Editing a nanobody against RuvC

The target is the bacterial crossover junction endodeoxyribonuclease RuvC.

Target sequence: MRILGVDPGTLVTGFGIIDFKDNEISYIASGVIRIPAVNDFSVRLKKIHDDLTAVIKKYKPDEFALETAFYGKNVQSALKIGYARGVSLLTAAQNNLTVREYSPREVKKAVCGKGSSSKQQIQFMISKICAIKTSDLKYDETDALAVAVCHAFKFKSPSSNSKSSNWKEFIEKNPDRVVS

Starting nanobody, numbered sequentially rather than by an antibody scheme: QVQLQESGGGLVQAGGSLRLSCAASGRSISNYAMGWYRQAPGKEREFVATINRLGIRVYADSVKGRFTISRDNAKNTVYLQMNSLKPEDTAVYYCAAVRTRNPYLPVFLEKEYSYWGQGTQVTVSS

Structure prediction before any mutation:
């Protein structure tokens, strides 16, 4: 199973690609999509779409995992995050990929065991899980690889495969997914 | 308490293979992440491999492609298959265990493991 992880940002969108086979994770590729510093908003969106489409066509992932942050100290920040998310969702749909979304807290908890983990801790864990040297990778790349790894780990979880959810069992196995 | 006992170490020529076993007692390992560490003379103990409760396996760079960790929860045993052995693989090999709430999180840091075996010597001659 090949997984594309995407970490959308306001200036840079990170992507990471892994294979998950036989309960092992293998690094395939990672990179960044730099959003142009131009006034034309449609050109910025087109760049994200075109580059992400090229990544999908080149690597042909089976699964698409997206990190979605829902924090906003102000409306402008929330809208900019929404741009990158919206384009990523559209790009996935155009390539017949279903998107699974994860919060930053979910990703950090899955990869590092704590929802408050630093970017340095994420980079360390990704170097070990993927068996790669991360000193040459940008944080945007290791953050995107972490999204893909989170998806692989959550896909293997017995609770994610249950057809008849026991409410008490679901709470015990997925405490960070429960909203009161 | 979990008690761990390694076996299967010995002397082998370079390019050879060994299979280490780690028998656990006291508790079922089904709720445990399991790991293999090694310590060469004069060196610090280093990570070799780990397997979580879901069977997801992670390896140190130096052994990936040559070593395979596996678990058999019914036999309460963890294995390390070591192929294409090199003289630099010479070390005392330790089995380790830690109880985890998160079944998919791999455990890499030595200090996070709660239970340790006594070790088994592996010697690879040229």
């Amino acid at each position: 199973m090949r997984i594309l992880g995407v970490d959308p940002g306001t200036l840079v969108t990170g992507f990471g690609i892994i294979d998950f086979k036989d309960n092992e994770i293998s690094y395939i590729a990672s990179g960044v999509i730099r959003i142009p510093a131009v006034n034309d908003f449609s050109v910025r969106l087109k760049k994200i779409h075109d580059d992400l489409t090229a990544v999908i066509k080149k690597y042909k992932p089976d699964e698409f995992a997206l990190e979605t942050a829902f924090y906003g100290k102000n409306v402008q920040s929330a809208l900019k995050i929404g741009y990158a998310r919206g384009v990523s969702l559209l790009t996935a749909a155009q390539n017949n990929l279903t998107v699974r979304e994860y919060s930053p807290r979910e990703v950090k908890k899955a990869v590092c065991g704590k929802g408050s983990s630093s970017k340095q801790q994420i980079q360390f864990m990704i170097s070990k899980i993927c068996a790669i040297k991360t000193s040459d990778l940008k944080y945007d790349e290791t953050d995107a690889l972490a999204v893909a790894v989170c998806h692989a780990f959550k896909f293997k979880s017995p609770s994610s495969n249950s057809k008849s959810s026991n409410w008490k069992e679901f709470i015990e196995k997925n405490p960070d997914r429960v909203v009161s | 308490q979990v008690q761990l006992q390694e076996s299967g170490g010995g002397l082998v020529q370079a390019g050879g293979s060994l299979r280490l076993s780690c028998a656990a007692s006291g508790r079922s390992i089904s709720n445990y992440a399991m790991g293999w560490y090694r310590q060469a003379p004069g060196k610090e103990r280093e990570f070799v491999a780990t397997i979580n409760r879901l069977g997801i396996r992670v390896y140190a760079d130096s052994v990936k492609g040559r070593f395979t960790i596996s678990r058999d929860n019914a036999k309460n045993t963890v294995y390390l298959q070591m192929n294409s052995l090199k003289p630099e693989d010479t070390a005392v090999y330790y089995c380790a265990a830690v109880r985890t709430r998160n079944p998919y999180l791999p455990v890499f840091l030595e200090k996070e493991y709660s239970y340790w075996g006594q070790g088994t010597q592996v010697t690879v001659s040229s």

All structures and binding outcomes here are computed predictions, not measurements.

1. Q: In the binder's CDR2, Tyr59 rests against target Glu24. What does Y59H do?

A: It is expected to enhance affinity, and the variant becomes the running best. His59 hydrogen-bonds to Glu24, although binder Arg57 loses its salt bridge to that residue. A smaller polar ring may suit this acidic strand position better.

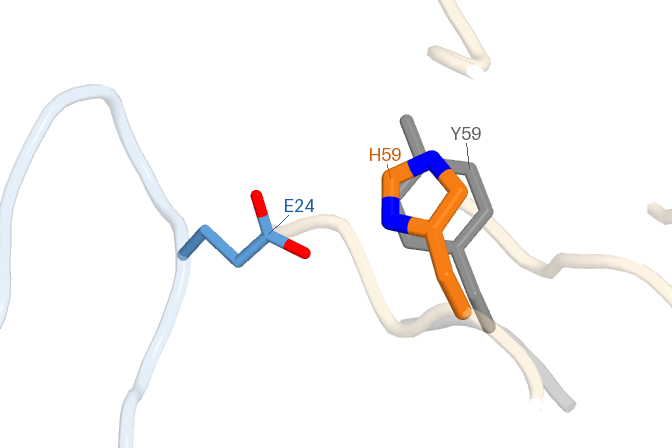
Y59H beside target Glu24, with the old side chain gray, the new one orange and the target blue. In every panel, a dashed line is a polar contact in that particular model; the text counts only contacts that most of the models share.

2. Q: Binder Leu54 in CDR2 lies against target Lys156, while Asn102 in CDR3 only grazes target Lys109 and Gly113. How does L54I+N102S fare?

A: The pair is expected to enhance affinity greatly, and both edits are carried forward. Ile54 touches target Ser157 as well as Lys156, and Ser102 remains marginal. The branched isoleucine may fit this helix end better, but neither edit can be credited alone.

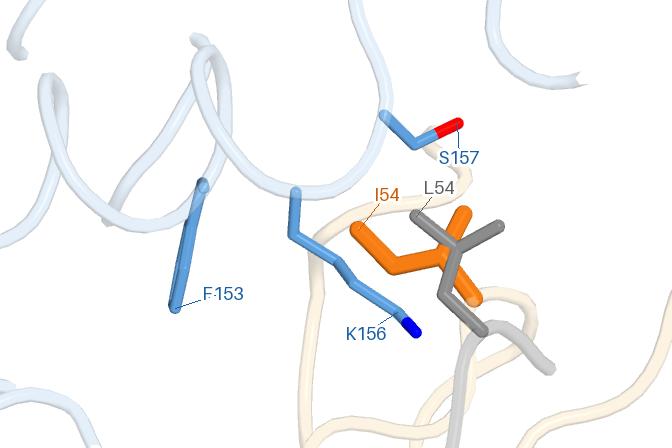
L54I with target Phe153, Lys156 and Ser157.

3. Q: Glu110 in the binder's CDR3 has no lasting contact with the target. What follows from E110A?

A: Affinity is expected to stay about the same, so the running best stands. Ala110 has no steady partner either, which suggests that this charge contributes little.

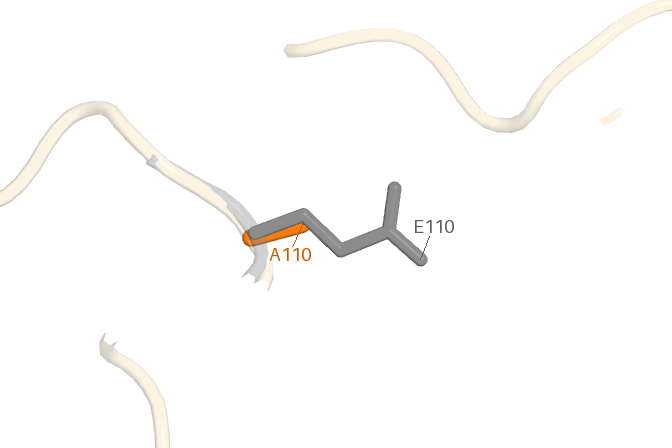
E110A, with no target residue near enough to draw.

4. Q: Binder Ile54 contacts target Lys156 and Ser157, and Tyr104 in CDR3 sits against target Ala110, Phe153 and Lys154. What happens with I54F+Y104F?

A: A large reduction in affinity is expected, and the pair is dropped. The binder shifts, with Phe54 only brushing target Asn23 and Lys156, and Phe104 lying on Phe153, Lys156 and Ser157. Binder Ile56 loses target Phe20. A ring at 54 may be too bulky, though the two edits are not separated here.

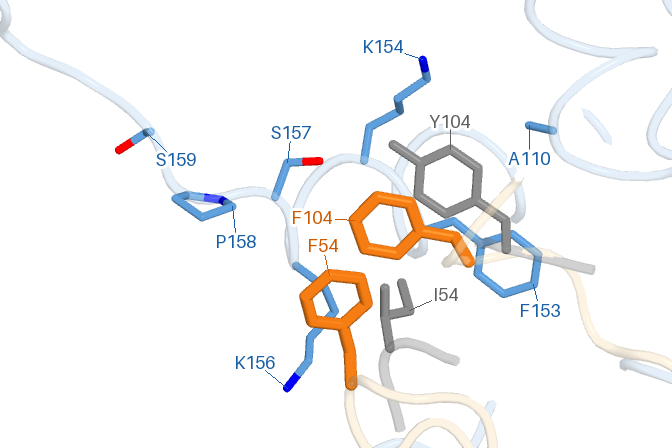
I54F+Y104F among target Ala110, Phe153, Lys154, Lys156 and Ser157.

5. Q: I54Y alone replaces the binder isoleucine that meets target Lys156 and Ser157. What is the effect?

A: This edit is expected to reduce affinity sharply, so Ile54 stays. Tyr54 keeps both partners and reaches target Pro158, but binder Tyr104 loses target Lys154 and binder Pro106 loses target Met125. Accommodating a large ring in CDR2 may disturb the seating of CDR3.

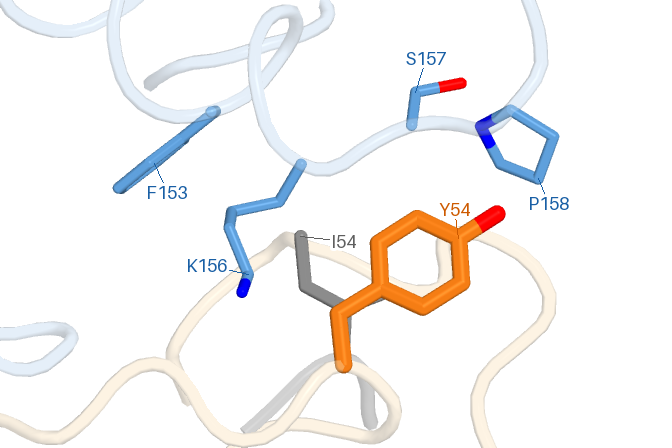
I54Y with target Phe153, Lys156, Ser157 and Pro158.

6. Q: Binder His59 hydrogen-bonds to target Glu24, while binder Glu110 has no steady partner. How does H59Y+E110A compare with the running best?

A: It is expected to reduce affinity and is set aside. Tyr59 both touches and hydrogen-bonds to Glu24, and Ala110 stays free. Binder Ile54 and Ile56 lose target Ser157 and Lys156, respectively. Since E110A alone was neutral, tyrosine is the likelier cause, and a hydrogen bond to Glu24 seems insufficient to explain histidine's advantage.

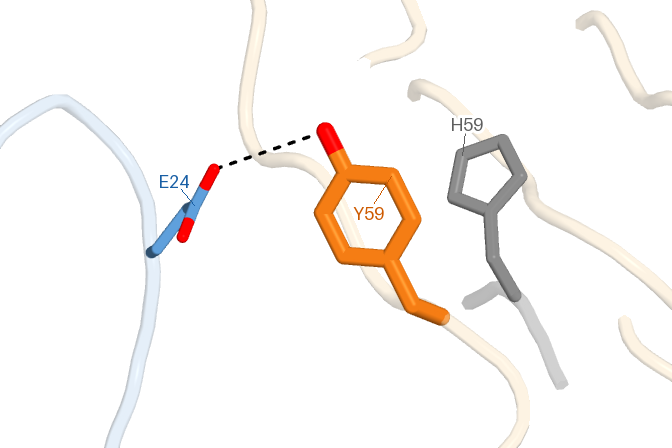
H59Y next to target Glu24.

7. Q: H59Y+S114D changes the binder's partner for target Glu24 along with Ser114, a CDR3 residue without lasting target contact. What results?

A: Affinity is expected to fall steeply, and neither edit is kept. Tyr59 leans on Glu24 without a hydrogen bond, and Asp114 finds no partner. Binder Ile54 loses target Ser157 and binder Val58 loses target Ile129, suggesting a looser CDR2. The share owed to the added charge is unclear.

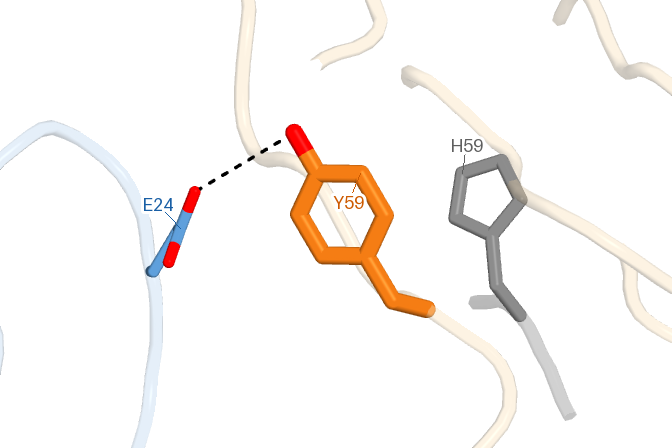
H59Y and target Glu24.

8. Q: Binder Ser102 skims target Lys109 and Gly113, and Phe108 in CDR3 covers Met125, Lys128 and Ile129 on a target helix. What does S102N+F108L do?

A: Together they are expected to reduce affinity greatly, and both are discarded. Asn102 hydrogen-bonds to the Lys109 backbone, while Leu108 holds Met125 and Lys128 but misses Ile129. Poorer coverage of this largely nonpolar patch is a plausible cause, though it is not isolated.

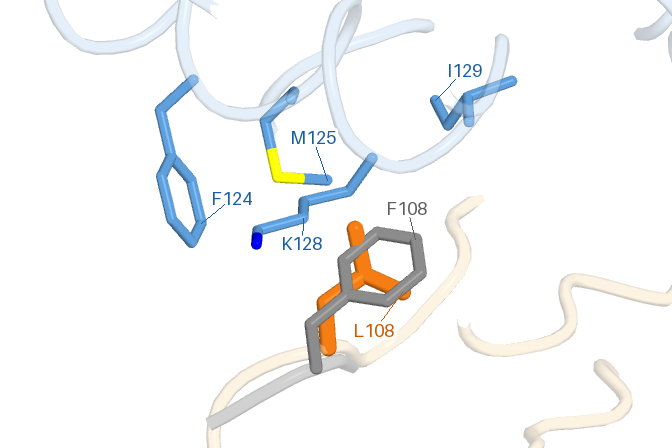
F108L against target Phe124, Met125, Lys128 and Ile129.

9. Q: Lys111 in the binder's CDR3 makes no steady target contact. What comes of reversing its charge with K111E?

A: Expected affinity drops sharply, so Lys111 is retained. Glu111 has no steady contact either, yet the binder shifts. Its Pro106 leaves target Met125 and Ile129, and its Val107 meets target Met125 and Lys128. Direct contacts at 111 do not explain this; altered loop shape or repulsion from the lysine-rich target site might.

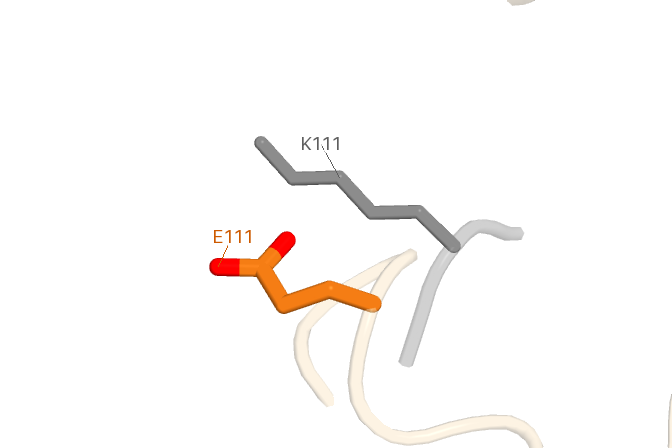
K111E, with no target residue close enough to show.

10. Q: Binder Phe108 spans target Met125, Lys128 and Ile129. How does F108D fare?

A: The edit is expected to reduce affinity greatly and is not kept. Asp108 forms a salt bridge with Lys128 but gives up Met125 and Ile129. Binder Tyr104 also loses target Ala110 and Phe153, despite new contacts nearby. An ion pair probably cannot repay the loss of nonpolar packing.

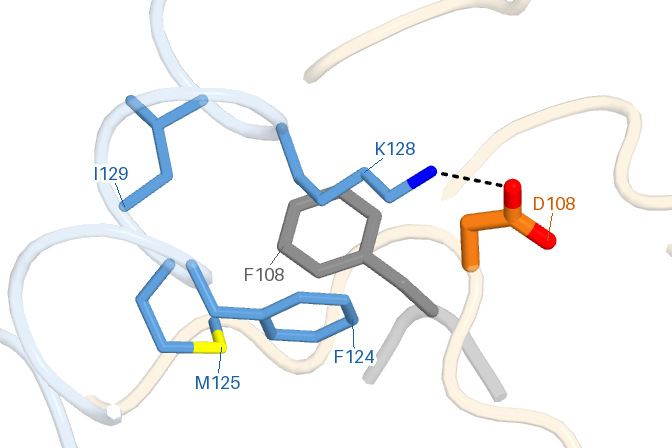
F108D with target Phe124, Met125, Lys128 and Ile129.

11. Q: What does H59Y do by itself, replacing the binder histidine that hydrogen-bonds to target Glu24?

A: A large reduction in affinity is expected, and His59 remains. Tyr59 hardly reaches Glu24, and binder Tyr104 loses target Ala110. As in both earlier returns to tyrosine, binder Ile54 loses target Ser157, which suggests that the larger ring affects the fit beyond its own site.

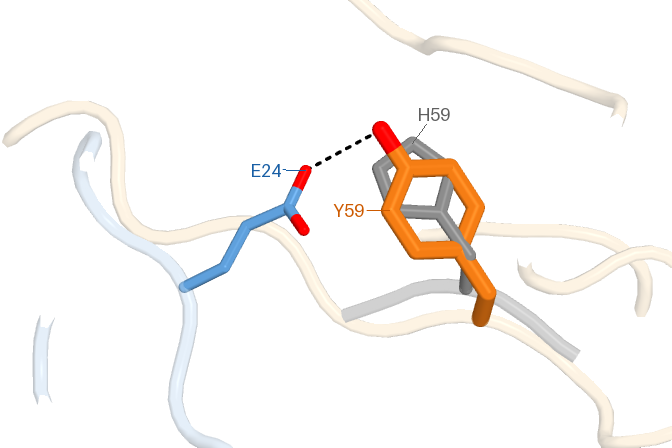
H59Y near target Glu24.

12. Q: Binder Ile56 in CDR2 nestles among target Phe20, Phe153 and Lys156, and binder Phe108 lies on target Met125, Lys128 and Ile129. What about I56V+F108D?

A: The combination is expected to reduce affinity, leaving the running best in place. The binder moves, Val56 keeps only the two phenylalanines, and Asp108 again pairs with Lys128. Lost nonpolar packing at 108 is the likely cost. The contacts do not explain why the penalty is milder than for F108D alone.

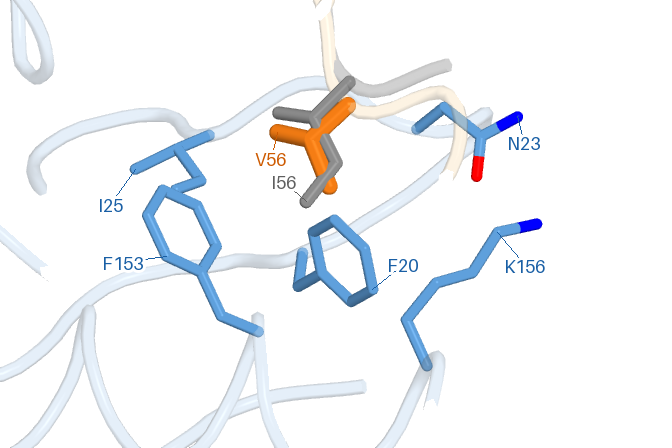
I56V among target Phe20, Asn23, Ile25, Phe153 and Lys156.

13. Q: Binder Ile54 touches target Lys156 and Ser157, and binder Phe108 touches target Met125, Lys128 and Ile129. What is the effect of I54T+F108Q?

A: It is expected to reduce affinity severely and is dropped. The modelling yields no reliable arrangement of the complex, so new contacts cannot be assigned. Making both side chains polar may weaken two nonpolar anchors at once.

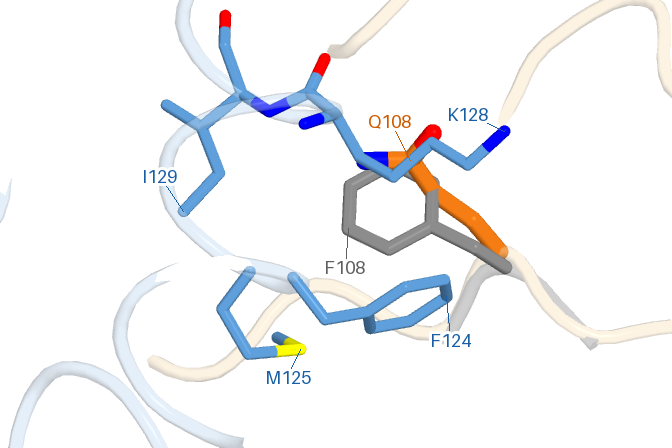
F108Q overlaid on the running best's pose, with target Phe124, Met125, Lys128 and Ile129.

14. Q: Binder Arg57 in CDR2 hydrogen-bonds to the backbone of target Asp22 and pairs backbone to backbone with target Asn23. What does R57Y change?

A: Little change in affinity is expected, and Arg57 stays. Tyr57 preserves both bonds and lies against target Asn23 and Glu24, while binder His59 loses its bond to Glu24 and binder Val58 loses target Ile129. Gains and losses may cancel, and backbone pairing needs no particular side chain.

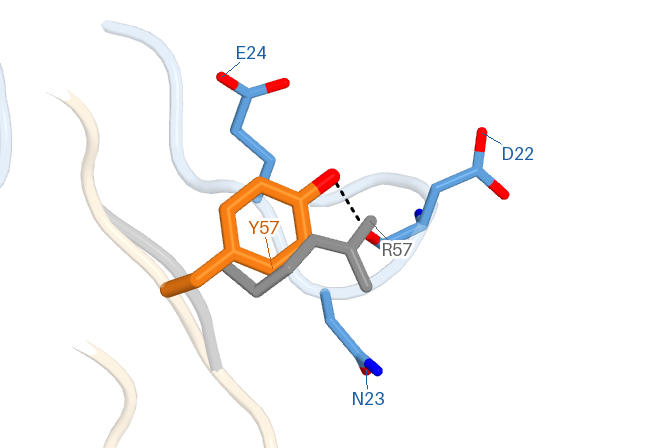
R57Y beside target Asp22, Asn23 and Glu24.

15. Q: Binder Ile54 meets target Lys156 and Ser157, and binder Tyr104 meets target Ala110, Phe153 and Lys154. How does I54H+Y104Q compare?

A: These edits are expected to reduce affinity greatly, and neither is adopted. His54 makes only glancing contact with target Asn23 and Lys156, and Gln104 retains just Phe153. Both positions lose packing, so either or both could be responsible.

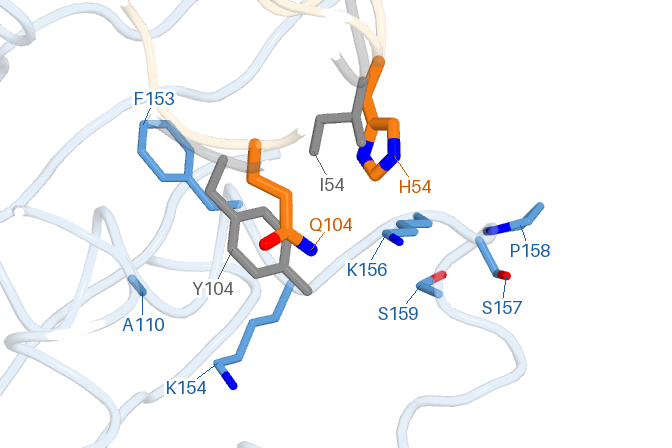
I54H+Y104Q with target Ala110, Phe153, Lys154, Lys156 and Ser157.

16. Q: Binder Gly55 in CDR2 hydrogen-bonds through its backbone to target Asn23. What follows from G55D?

A: Expected affinity is essentially unchanged, and the running best keeps glycine. Asp55 makes the same bond, probably because it depends on the main chain alone.

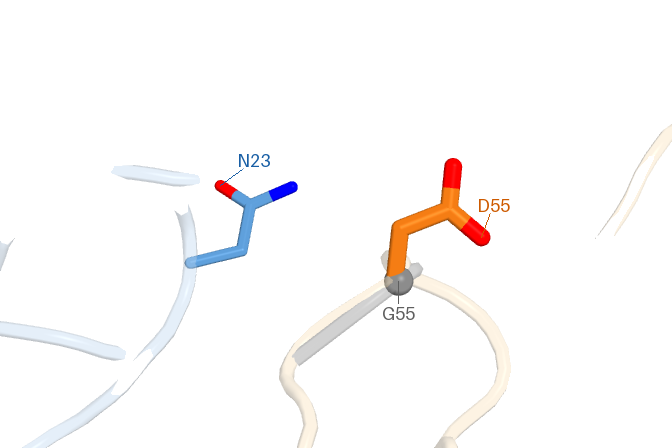
G55D next to target Asn23.

17. Q: In the binder's CDR3, Tyr104 contacts target Ala110, Phe153 and Lys154, and Pro106 contacts target Met125 and Ile129. What does Y104F+P106F do?

A: The pair is expected to enhance affinity and joins the running best. Phe104 keeps the tyrosine's partners and adds target Ser157. Phe106 holds Ile129 and trades Met125 for Phe153. The rings may cover the nonpolar surface around Phe153 more fully, though neither edit is tested alone.

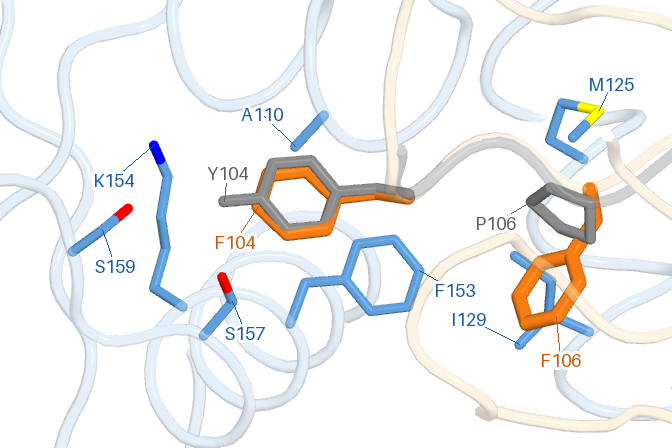
Y104F+P106F with target Ala110, Met125, Ile129, Phe153, Lys154 and Ser157.

The best design overall carries L54I+Y59H+N102S+Y104F+P106F. Its interface is modelled with confidence, and its predicted affinity is far better than that of the starting nanobody.

Final sequence: QVQLQESGGGLVQAGGSLRLSCAASGRSISNYAMGWYRQAPGKEREFVATINRIGIRVHADSVKGRFTISRDNAKNTVYLQMNSLKPEDTAVYYCAAVRTRSPFLFVFLEKEYSYWGQGTQVTVSS

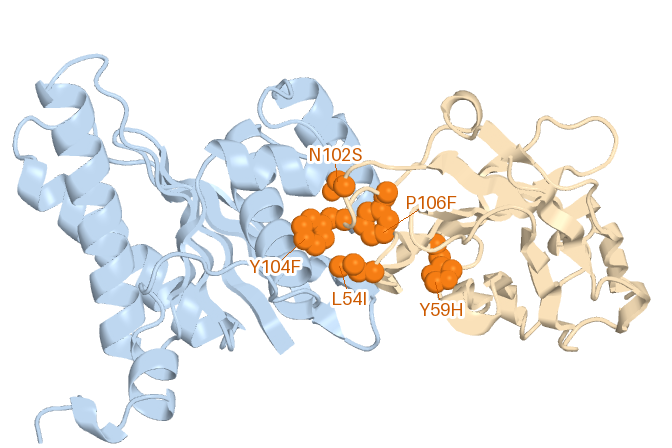
The final complex, with the target pale blue, the binder pale orange and side chains that differ from the start as orange spheres.

Against this target, the predictions favor a nonpolar core with a polar edge. In the binder's CDR3, they favor phenylalanines at 104 and 106, taken together, around target Phe153, and Phe108 across target Met125, Lys128 and Ile129. Binder Leu105 and Leu109, never edited, add contacts with target Cys112 and Phe124.

In CDR2, the predictions favor a branched aliphatic Ile54 beside target Lys156 and Ser157, with binder Ile56 on target Phe20 and Phe153 and binder Val58 on target Ile129. At the polar edge, they prefer histidine to tyrosine at 59, facing target Glu24. Binder position 57 bonds to the target backbone at Asp22 and Asn23 as either arginine or tyrosine, and position 55 tolerates aspartate.

The predictions argue against rings at binder position 54, smaller or polar replacements for Phe108, and reversing the charge of Lys111, even though that residue makes no steady contact with the target.